The target is ATP synthase subunit delta from Pseudomonadota. Its site for this 75-residue minibinder is a helical surface of nonpolar, polar and charged side chains. All structures and binding effects described here are computed, and none is measured in a laboratory.

Target sequence: MSEAITTARPYAQAAFDVAQSLSDLKGWSDAISQLAGSISHPDVQAVIASPRVAKAKVESLVLSLLGDKAKPQQINFVRILVEKRRVRELPEISEIFEALRADAEKTAHVVVESAFELTTKQQDTISASMKKRLGRDIKLVCSINKDLLGGVVIRTGDSVIDGSVRTRLGEMATALA

Starting binder: MSARERIIEAARRGDLREFERAAEDYVEGLPEDITEEDVMELMVEIAIHATRDPRFEEFAHRLRKRIEERMRRFR

Backbone model:
Amino acid sequence: MSEAITTARPYAQAAFDVAQSLSDLKGWSDAISQLAGSISHPDVQAVIASPRVAKAKVESLVLSLLGDKAKPQQINFVRILVEKRRVRELPEISEIFEALRADAEKTAHVVVESAFELTTKQQDTISASMKKRLGRDIKLVCSINKDLLGGVVIRTGDSVIDGSVRTRLGEMATALA
Amino acid sequence: MSARERIIEAARRGDLREFERAAEDYVEGLPEDITEEDVMELMVEIAIHATRDPRFEEFAHRLRKRIEERMRRFR
């Protein structure tokens, strides 16, 4: 079961989740893509594939391909790939990572905080306005924050749209159109 | 913070005590539809954050065993 199903996907997914939690999708994308390209060279492949080459030497080689700006988690990722003999799957890992990244960028996650529960129509209005503004599909995450003075606060990435006065919800929807 | 998120954060900080507490909560709340891919993703993510600390390797192995035992009971 486990060996027969071992694939690049769990490694790509874990790397993606880590990169996302650290808000560094670009840095991880660059690192993985660079490794995938570098290990494709026949001379590197010969070293990676050889059972005569110690894992420590393979690790040293692959870490050198990362460069001196590698983050600790990226270094650990390389060490795991070497230990589990998955370095040769880096091209597949990169492909899956980029697919995950493209899918995440296709759907914008919009957090809406409100002093009151938003109706379905209000949520649809915000979704439609944000879709028009961002040019992407929207996934709303709604929460109630009783500490707000009224209205809503909308967050997407680094952007914040503050409509903390009740009447401003309509204004925010219009402004987002 | 979910038990899964607590496991990952504990691994990142090197906090073995919190890791074990979060692991207990995670296994207790394990959904019946969990897949082997879900488990492998968790194990790799722990390893990415954890240092090469033998204590974490042992604790991660024990967590994997507890998850596998729980999954068998779902059948």
């Amino acid at each position: 079961m486990s060996e027969a199903i071992t694939t690049a996907r769990p490694y790509a997914q874990a790397a993606f989740d880590v990169a996302q939690s650290l808000s560094d999708l670009k840095g991880w994308s660059d690192a993985i893509s660079q490794l995938a390209g570098s290990i494709s060279h026949p001379d590197v492949q010969a070293v990676i594939a050889s059972p005569r080459v110690a894992k420590a030497k393979v690790e040293s080689l692959v870490l050198s391909l990362l460069g001196d700006k590698a983050k600790p988690q990226q270094i650990n990722f390389v060490r795991i790939l070497v230990e589990k003999r998955r370095v040769r799957e880096l091209p597949e890992i990169s492909e899956i990572f980029e697919a995950l990244r493209a899918d995440a960028e296709k759907t914008a996650h919009v957090v809406v905080e409100s002093a009151f529960e938003l109706t379905t129509k209000q949520q649809d209005t915000i979704s439609a306005s944000m879709k028009k503004r961002l040019g992407r599909d929207i996934k709303l995450v709604c929460s109630i924050n009783k500490d707000l003075l009224g209205g809503v606060v909308i967050r997407t990435g680094d952007s914040v749209i503050d409509g903390s006065v009740r009447t401003r919800l309509g204004e925010m929807a219009t402004a987002l159109a | 913070m979910s038990a899964r998120e607590r496991i990952i954060e504990a691994a990142r900080r090197g906090d073995l005590r919190e890791f074990e507490r979060a692991a207990e909560d995670y296994v207790e709340g394990l959904p019946e539809d969990i897949t082997e891919e879900d488990v492998m993703e968790l194990m790799v993510e722990i390893a990415i954050h954890a240092t090469r600390d033998p204590r974490f390797e042992e604790f991660a192995h024990r967590l994997r065993k507890r998850i596998e035992e729980r999954m068998r009971r779902f059948r």

The starting binder, which is the initial running best, meets the target mainly through its third helix, including positions 36 to 50. All changes are to the binder.

Glu36→Asn + Ile48→Phe is predicted to destabilize the complex greatly. Glu36 has no steady target contact, whereas Ile48 sits among target Ala14, Val18, Gln73, Phe77 and Ile80. No reliable binding geometry emerges, possibly because the ring crowds this largely nonpolar pocket.

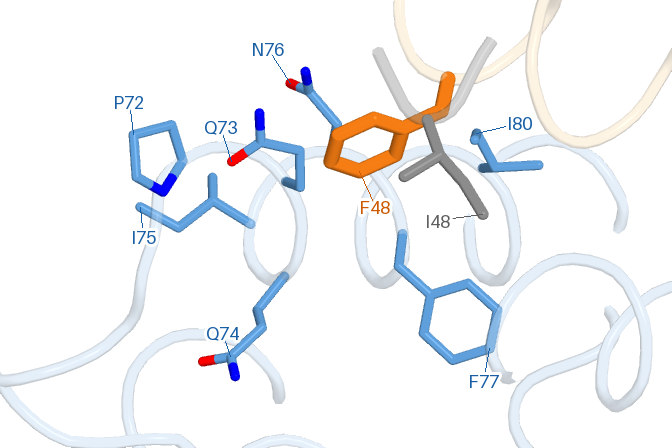
Ile48→Phe overlaid on the earlier pose near target Gln73, Phe77 and Ile80, with the old side chain gray, the new orange and the target blue. These views use one predicted model apiece and draw its polar contacts as dashes; the discussion ignores those that don't recur across predictions.

Glu37→Gln + Glu41→Tyr is a poorer predicted binder. Position 37 trades packing against target Arg9 and Pro10 for a hydrogen bond to the Thr6 backbone. Tyr41 replaces a charge repulsion with a hydrogen bond to target Asp17. These apparent gains leave the decline unexplained.

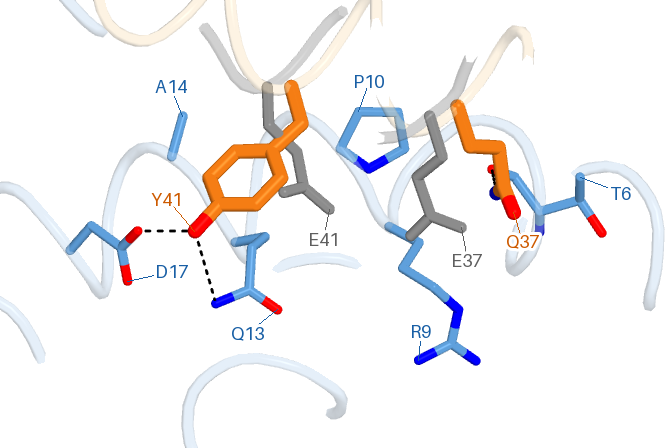
Glu37→Gln + Glu41→Tyr with target Thr6, Pro10 and Asp17.

Ile48→Lys + His49→Leu is expected to reduce affinity sharply. Both original residues touch target Val18, and the variant cannot be placed with confidence. Burying lysine's charge in the pocket is a likely cost.

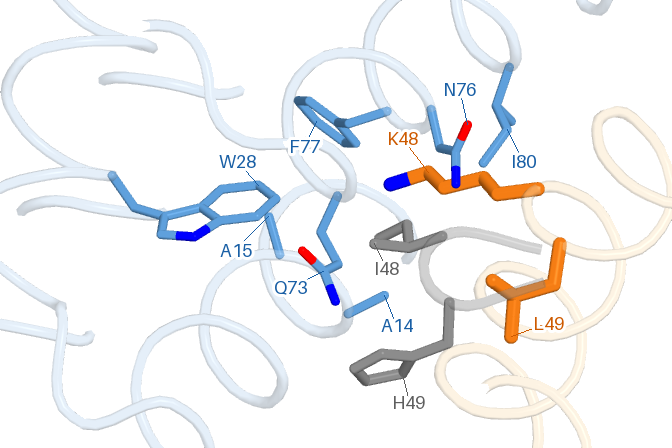
Ile48→Lys + His49→Leu overlaid on the earlier pose near target Trp28 and Phe77.

Val44→Asp + Ile48→Leu is a far poorer predicted binder, with no dependable bound arrangement. Val44 lies against target Tyr11 and Ala14, where a carboxylate would probably shed water without compensation. Leucine is the milder change chemically, although this design does not separate the two.

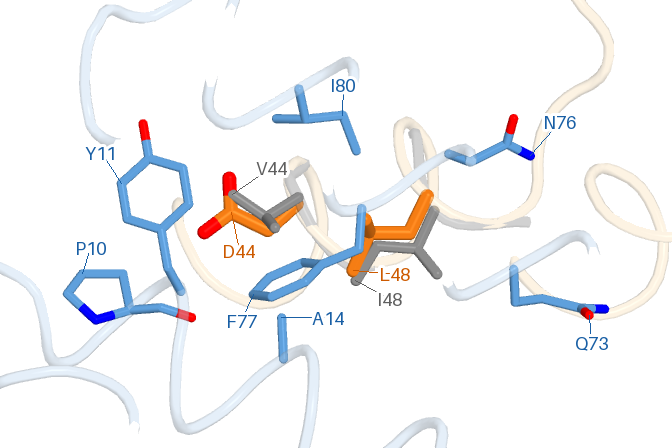
Val44→Asp + Ile48→Leu overlaid on the earlier pose near target Tyr11, Ala14 and Phe77.

Glu37→Asp + Ala50→Pro is expected to hurt badly, leaving the binder's placement uncertain. The Ala50 backbone originally hydrogen-bonds to target Asn76. Proline lacks an amide hydrogen and may distort this end of the helix.

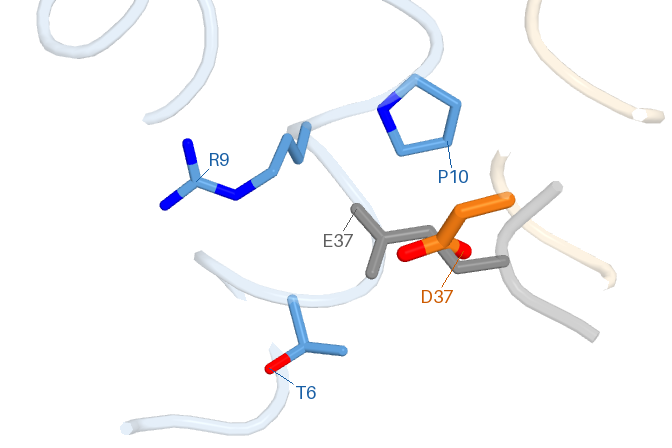
Glu37→Asp with target Thr6, Arg9 and Pro10.

Glu37→Trp is predicted to destabilize the complex strongly. Tryptophan keeps the contacts with target Arg9 and Pro10 and adds Thr6, so wider contact is not enough. A bulky neutral ring may suit the positive arginine less well than an acid does.

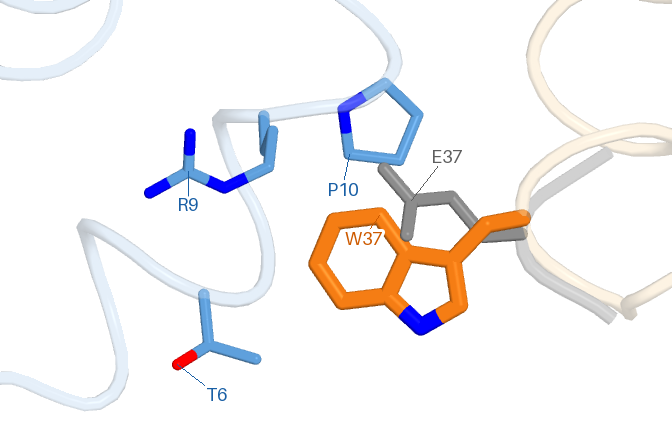
Glu37→Trp with target Thr6, Arg9 and Pro10.

Glu41→Thr + Arg52→Tyr leaves predicted affinity about the same and is not kept. It removes like-charge pairings with target Asp17 and Arg79. Thr41 touches target Gln13 and Ala14 but gives up Pro10, and Tyr52, in a loop, finds no steady partner, so gains and losses may cancel.

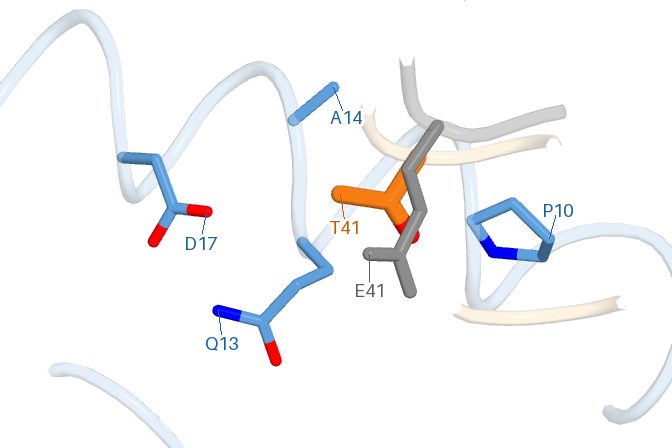
Glu41→Thr with target Pro10, Gln13, Ala14 and Asp17.

Met40→Glu is predicted to stabilize the complex and becomes the running best. Methionine only rests against target Pro10. Glutamate preserves that contact and adds a hydrogen bond to target Tyr11, whose hydroxyl is a natural partner for a carboxylate. That bond plausibly contributes to the gain.

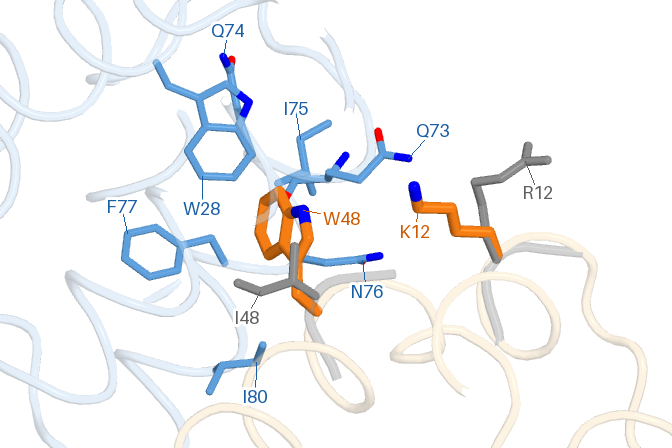
Arg12→Lys + Ile48→Trp overlaid on the earlier pose near target Trp28 and Phe77.

The design Arg12→Lys + Ile48→Trp, which precedes Met40→Glu in the series and is compared with the starting binder, is a much poorer predicted binder and is not kept. Arg12, in the binder's first helix, has no steady target contact. The lack of a credible complex therefore more likely reflects an indole too large for the pocket, and the running best carries Met40→Glu alone.

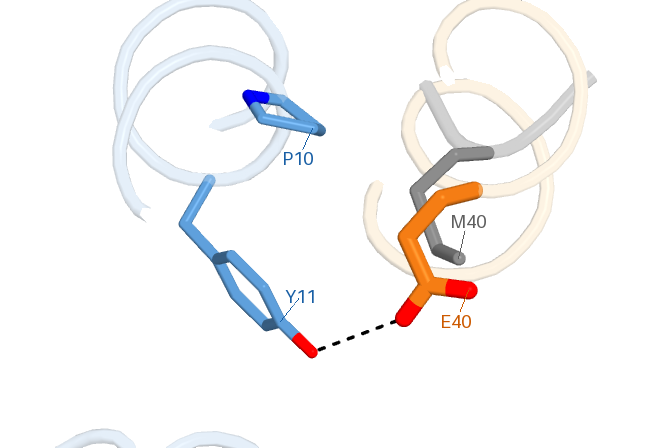
Met40→Glu with target Pro10 and Tyr11.

Glu41→Val + Ala47→Tyr is expected to enhance affinity, and both changes join Glu40 in the running best. Val41 retains contact with target Pro10, Gln13 and Ala14 without placing an acid beside Asp17. Tyr47 offers target Ile80 a larger surface than alanine does. Binder Glu45 also gains packing against target Ala14 and Asp17, while binder Glu37 loses Pro10. Neither change can be credited alone.

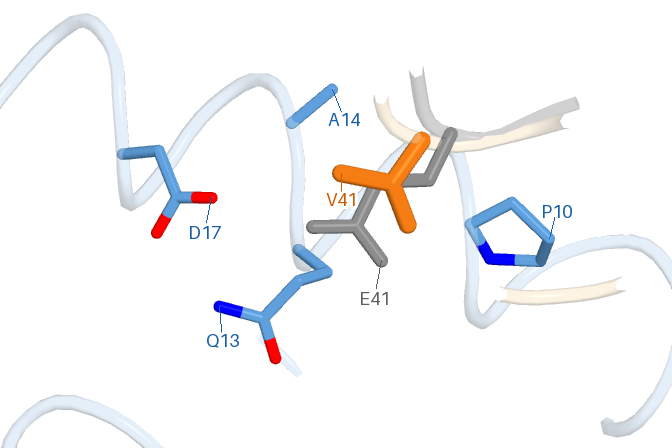
Glu41→Val with target Pro10, Gln13, Ala14 and Asp17.

Glu45→Asp + Arg52→Ser is expected to hurt. Glu45 lies against target Ala14 and Asp17, whereas the shorter aspartate only grazes Ala14 and Val18. Serine loses the contact that Arg52 makes with target Arg79. The longer side chains may supply useful packing despite their like-charged neighbours.

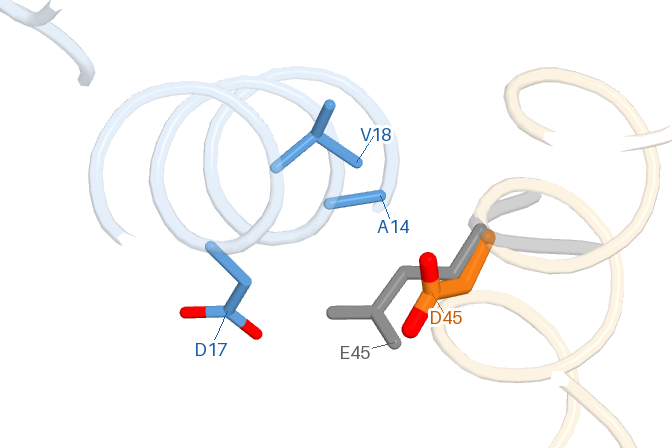
Glu45→Asp with target Ala14, Asp17 and Val18.

Asp25→Glu + Thr51→Gly is a better predicted binder and becomes the running best. Position 25, in the second helix, has no steady target contact before or after, and Gly51 only brushes target Asn76. However, binder Arg52 gains a salt bridge to target Glu59, while binder Ala50 loses its backbone hydrogen bond to Asn76. Glycine's flexibility may let the loop rearrange, though its effect is not isolated.

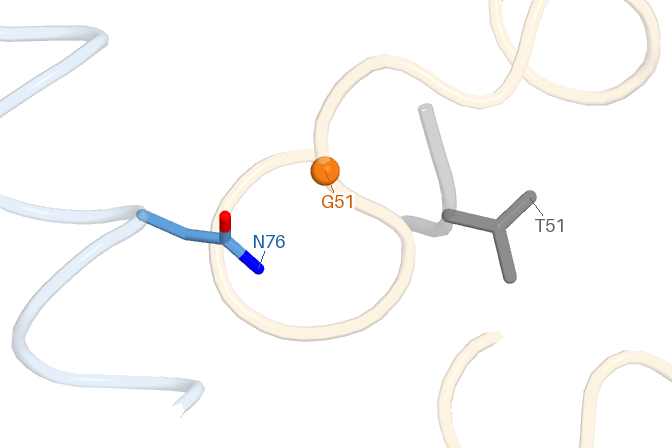
Thr51→Gly with target Asn76.

Glu40→Asp + Ile48→Arg is predicted to destabilize the complex severely, and no trustworthy placement results. Ile48 now also contacts target Trp28, and arginine would bring both bulk and charge into that pocket. Aspartate may also be too short to reach target Tyr11.

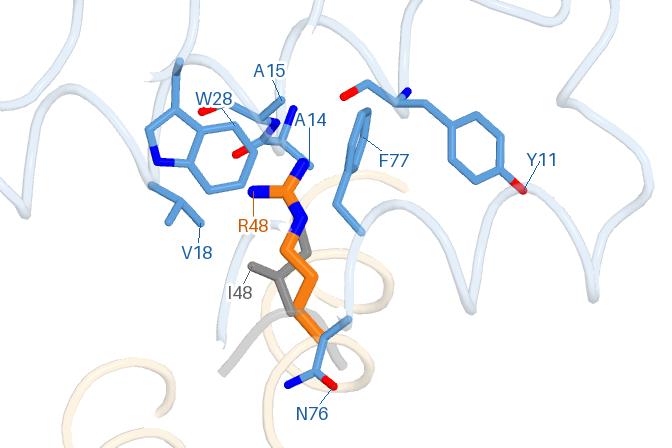
Ile48→Arg overlaid on the earlier pose near target Val18, Trp28 and Phe77.

Glu40→Ile + Ile48→Phe is expected to reduce affinity greatly. Ile40 still touches target Pro10 but loses the hydrogen bond to Tyr11. Phe48 occupies the pocket, gaining target Ala15 and losing Gln73, while binder His49 loses target Val18. Both the missing polar contact and crowding by the ring may contribute.

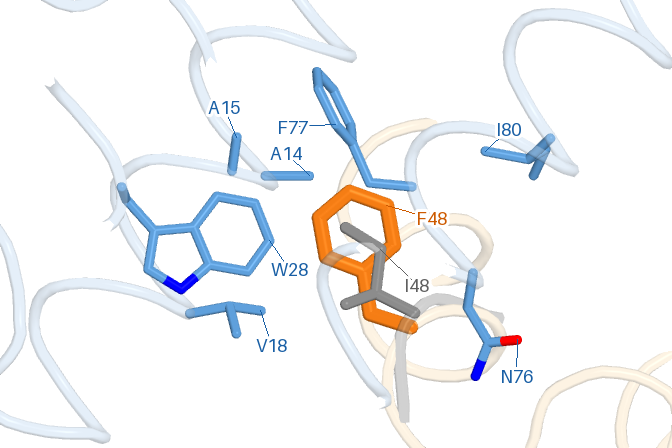
Ile48→Phe with target Ala15, Val18, Trp28 and Phe77.

Glu37→Asp + Ala50→Ile is a comparable predicted binder and is not carried forward. Asp37 exchanges packing against target Arg9 for a light touch on Pro10, and Ile50, like alanine, only skims target Asn76. This tolerance points to proline as the likelier problem in the earlier design containing Asp37.

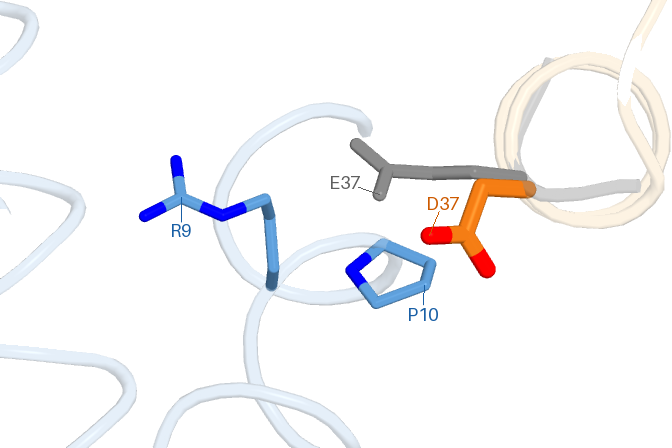
Glu37→Asp with target Arg9 and Pro10.

Glu37→Asp + Tyr47→Phe is expected neither to help nor to hurt, so the running best stands. Asp37 again gives up target Arg9. Phe47 loses target Asn76 but keeps Ile80, which binder Val44 now also reaches. The tyrosine hydroxyl appears dispensable.

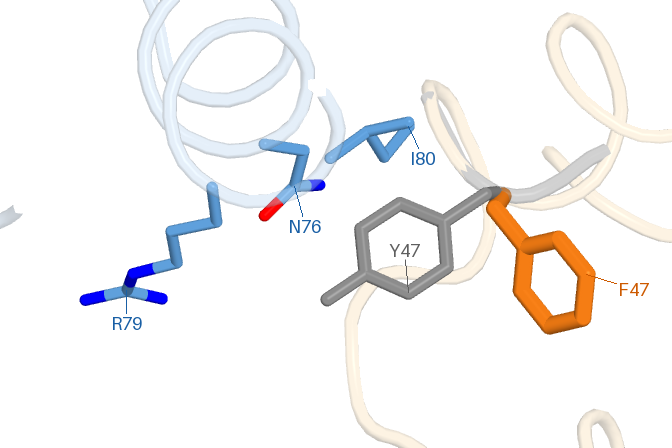
Tyr47→Phe with target Asn76, Arg79 and Ile80.

Ile48→Val leaves the predicted stability of the complex about level and is not adopted. Valine loses target Ala14 and Trp28 but retains Val18, Gln73, Phe77 and the backbone hydrogen bond to Asn76. The pocket seems to accept a slightly smaller aliphatic group.

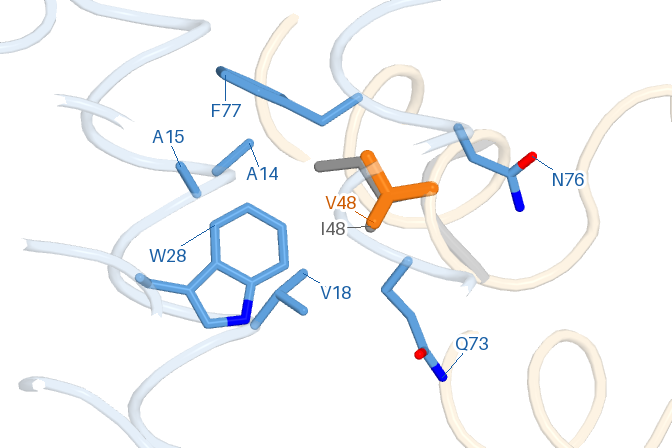
Ile48→Val with target Val18, Gln73, Asn76 and Phe77.

With Ile48→Leu, expected affinity is essentially unchanged, and the running best stays. Leucine keeps target Ala14, Val18, Phe77 and the backbone bond to Asn76, while losing Trp28 and Gln73. The hydrogen bond from binder Glu40 to target Tyr11 also disappears, so it seems not to be essential here. Leucine's acceptability suggests that Asp44 causes the earlier loss in the design that combines them.

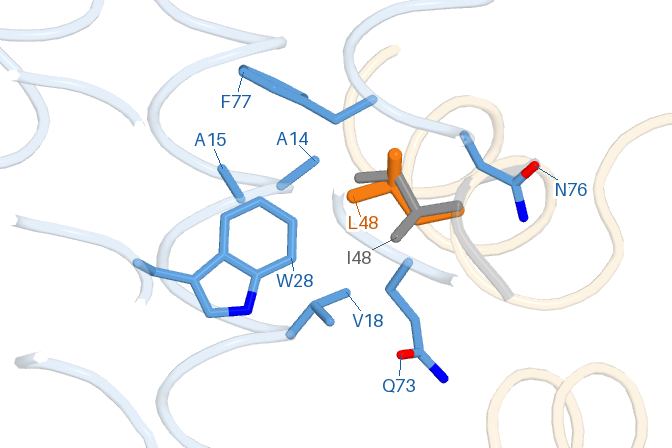
Ile48→Leu with target Ala14, Val18, Asn76 and Phe77.

The best design overall carries Asp25→Glu + Met40→Glu + Glu41→Val + Ala47→Tyr + Thr51→Gly. It is a far better predicted binder than the start, and its interface is modelled with confidence.

Its sequence: MSARERIIEAARRGDLREFERAAEEYVEGLPEDITEEDVEVLMVEIYIHAGRDPRFEEFAHRLRKRIEERMRRFR

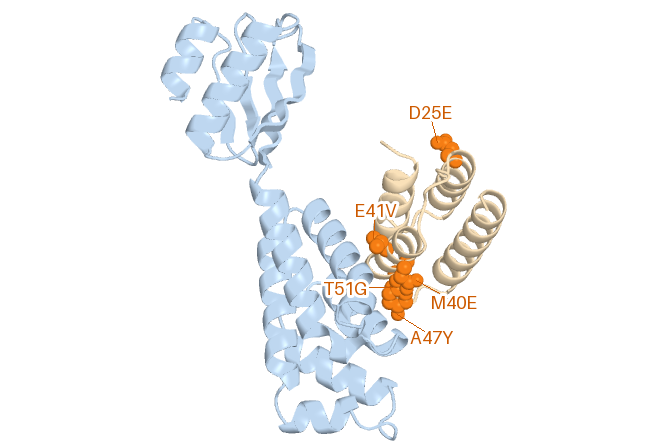
The whole final complex, with the target pale blue, the binder pale orange and side chains that differ from the start as orange spheres.

For this target, the predictions favor a helix with an aliphatic centre: isoleucine, leucine or valine at binder position 48, facing target Val18 and Phe77, and valine at 44, facing target Tyr11 and Ala14. Around that centre they favor Glu40 near target Tyr11, and Val41 together with an aromatic residue at 47 against target Ile80. Either acid serves at binder position 37. The long Glu45 and Arg52 are preferred as a pair, and Gly51, tested only alongside Glu25, may help Arg52 reach target Glu59.

The predictions disfavor tryptophan at binder position 37. On the evidence of paired changes, they also argue against aromatic or positively charged side chains at 48, aspartate at 44 and proline at 50.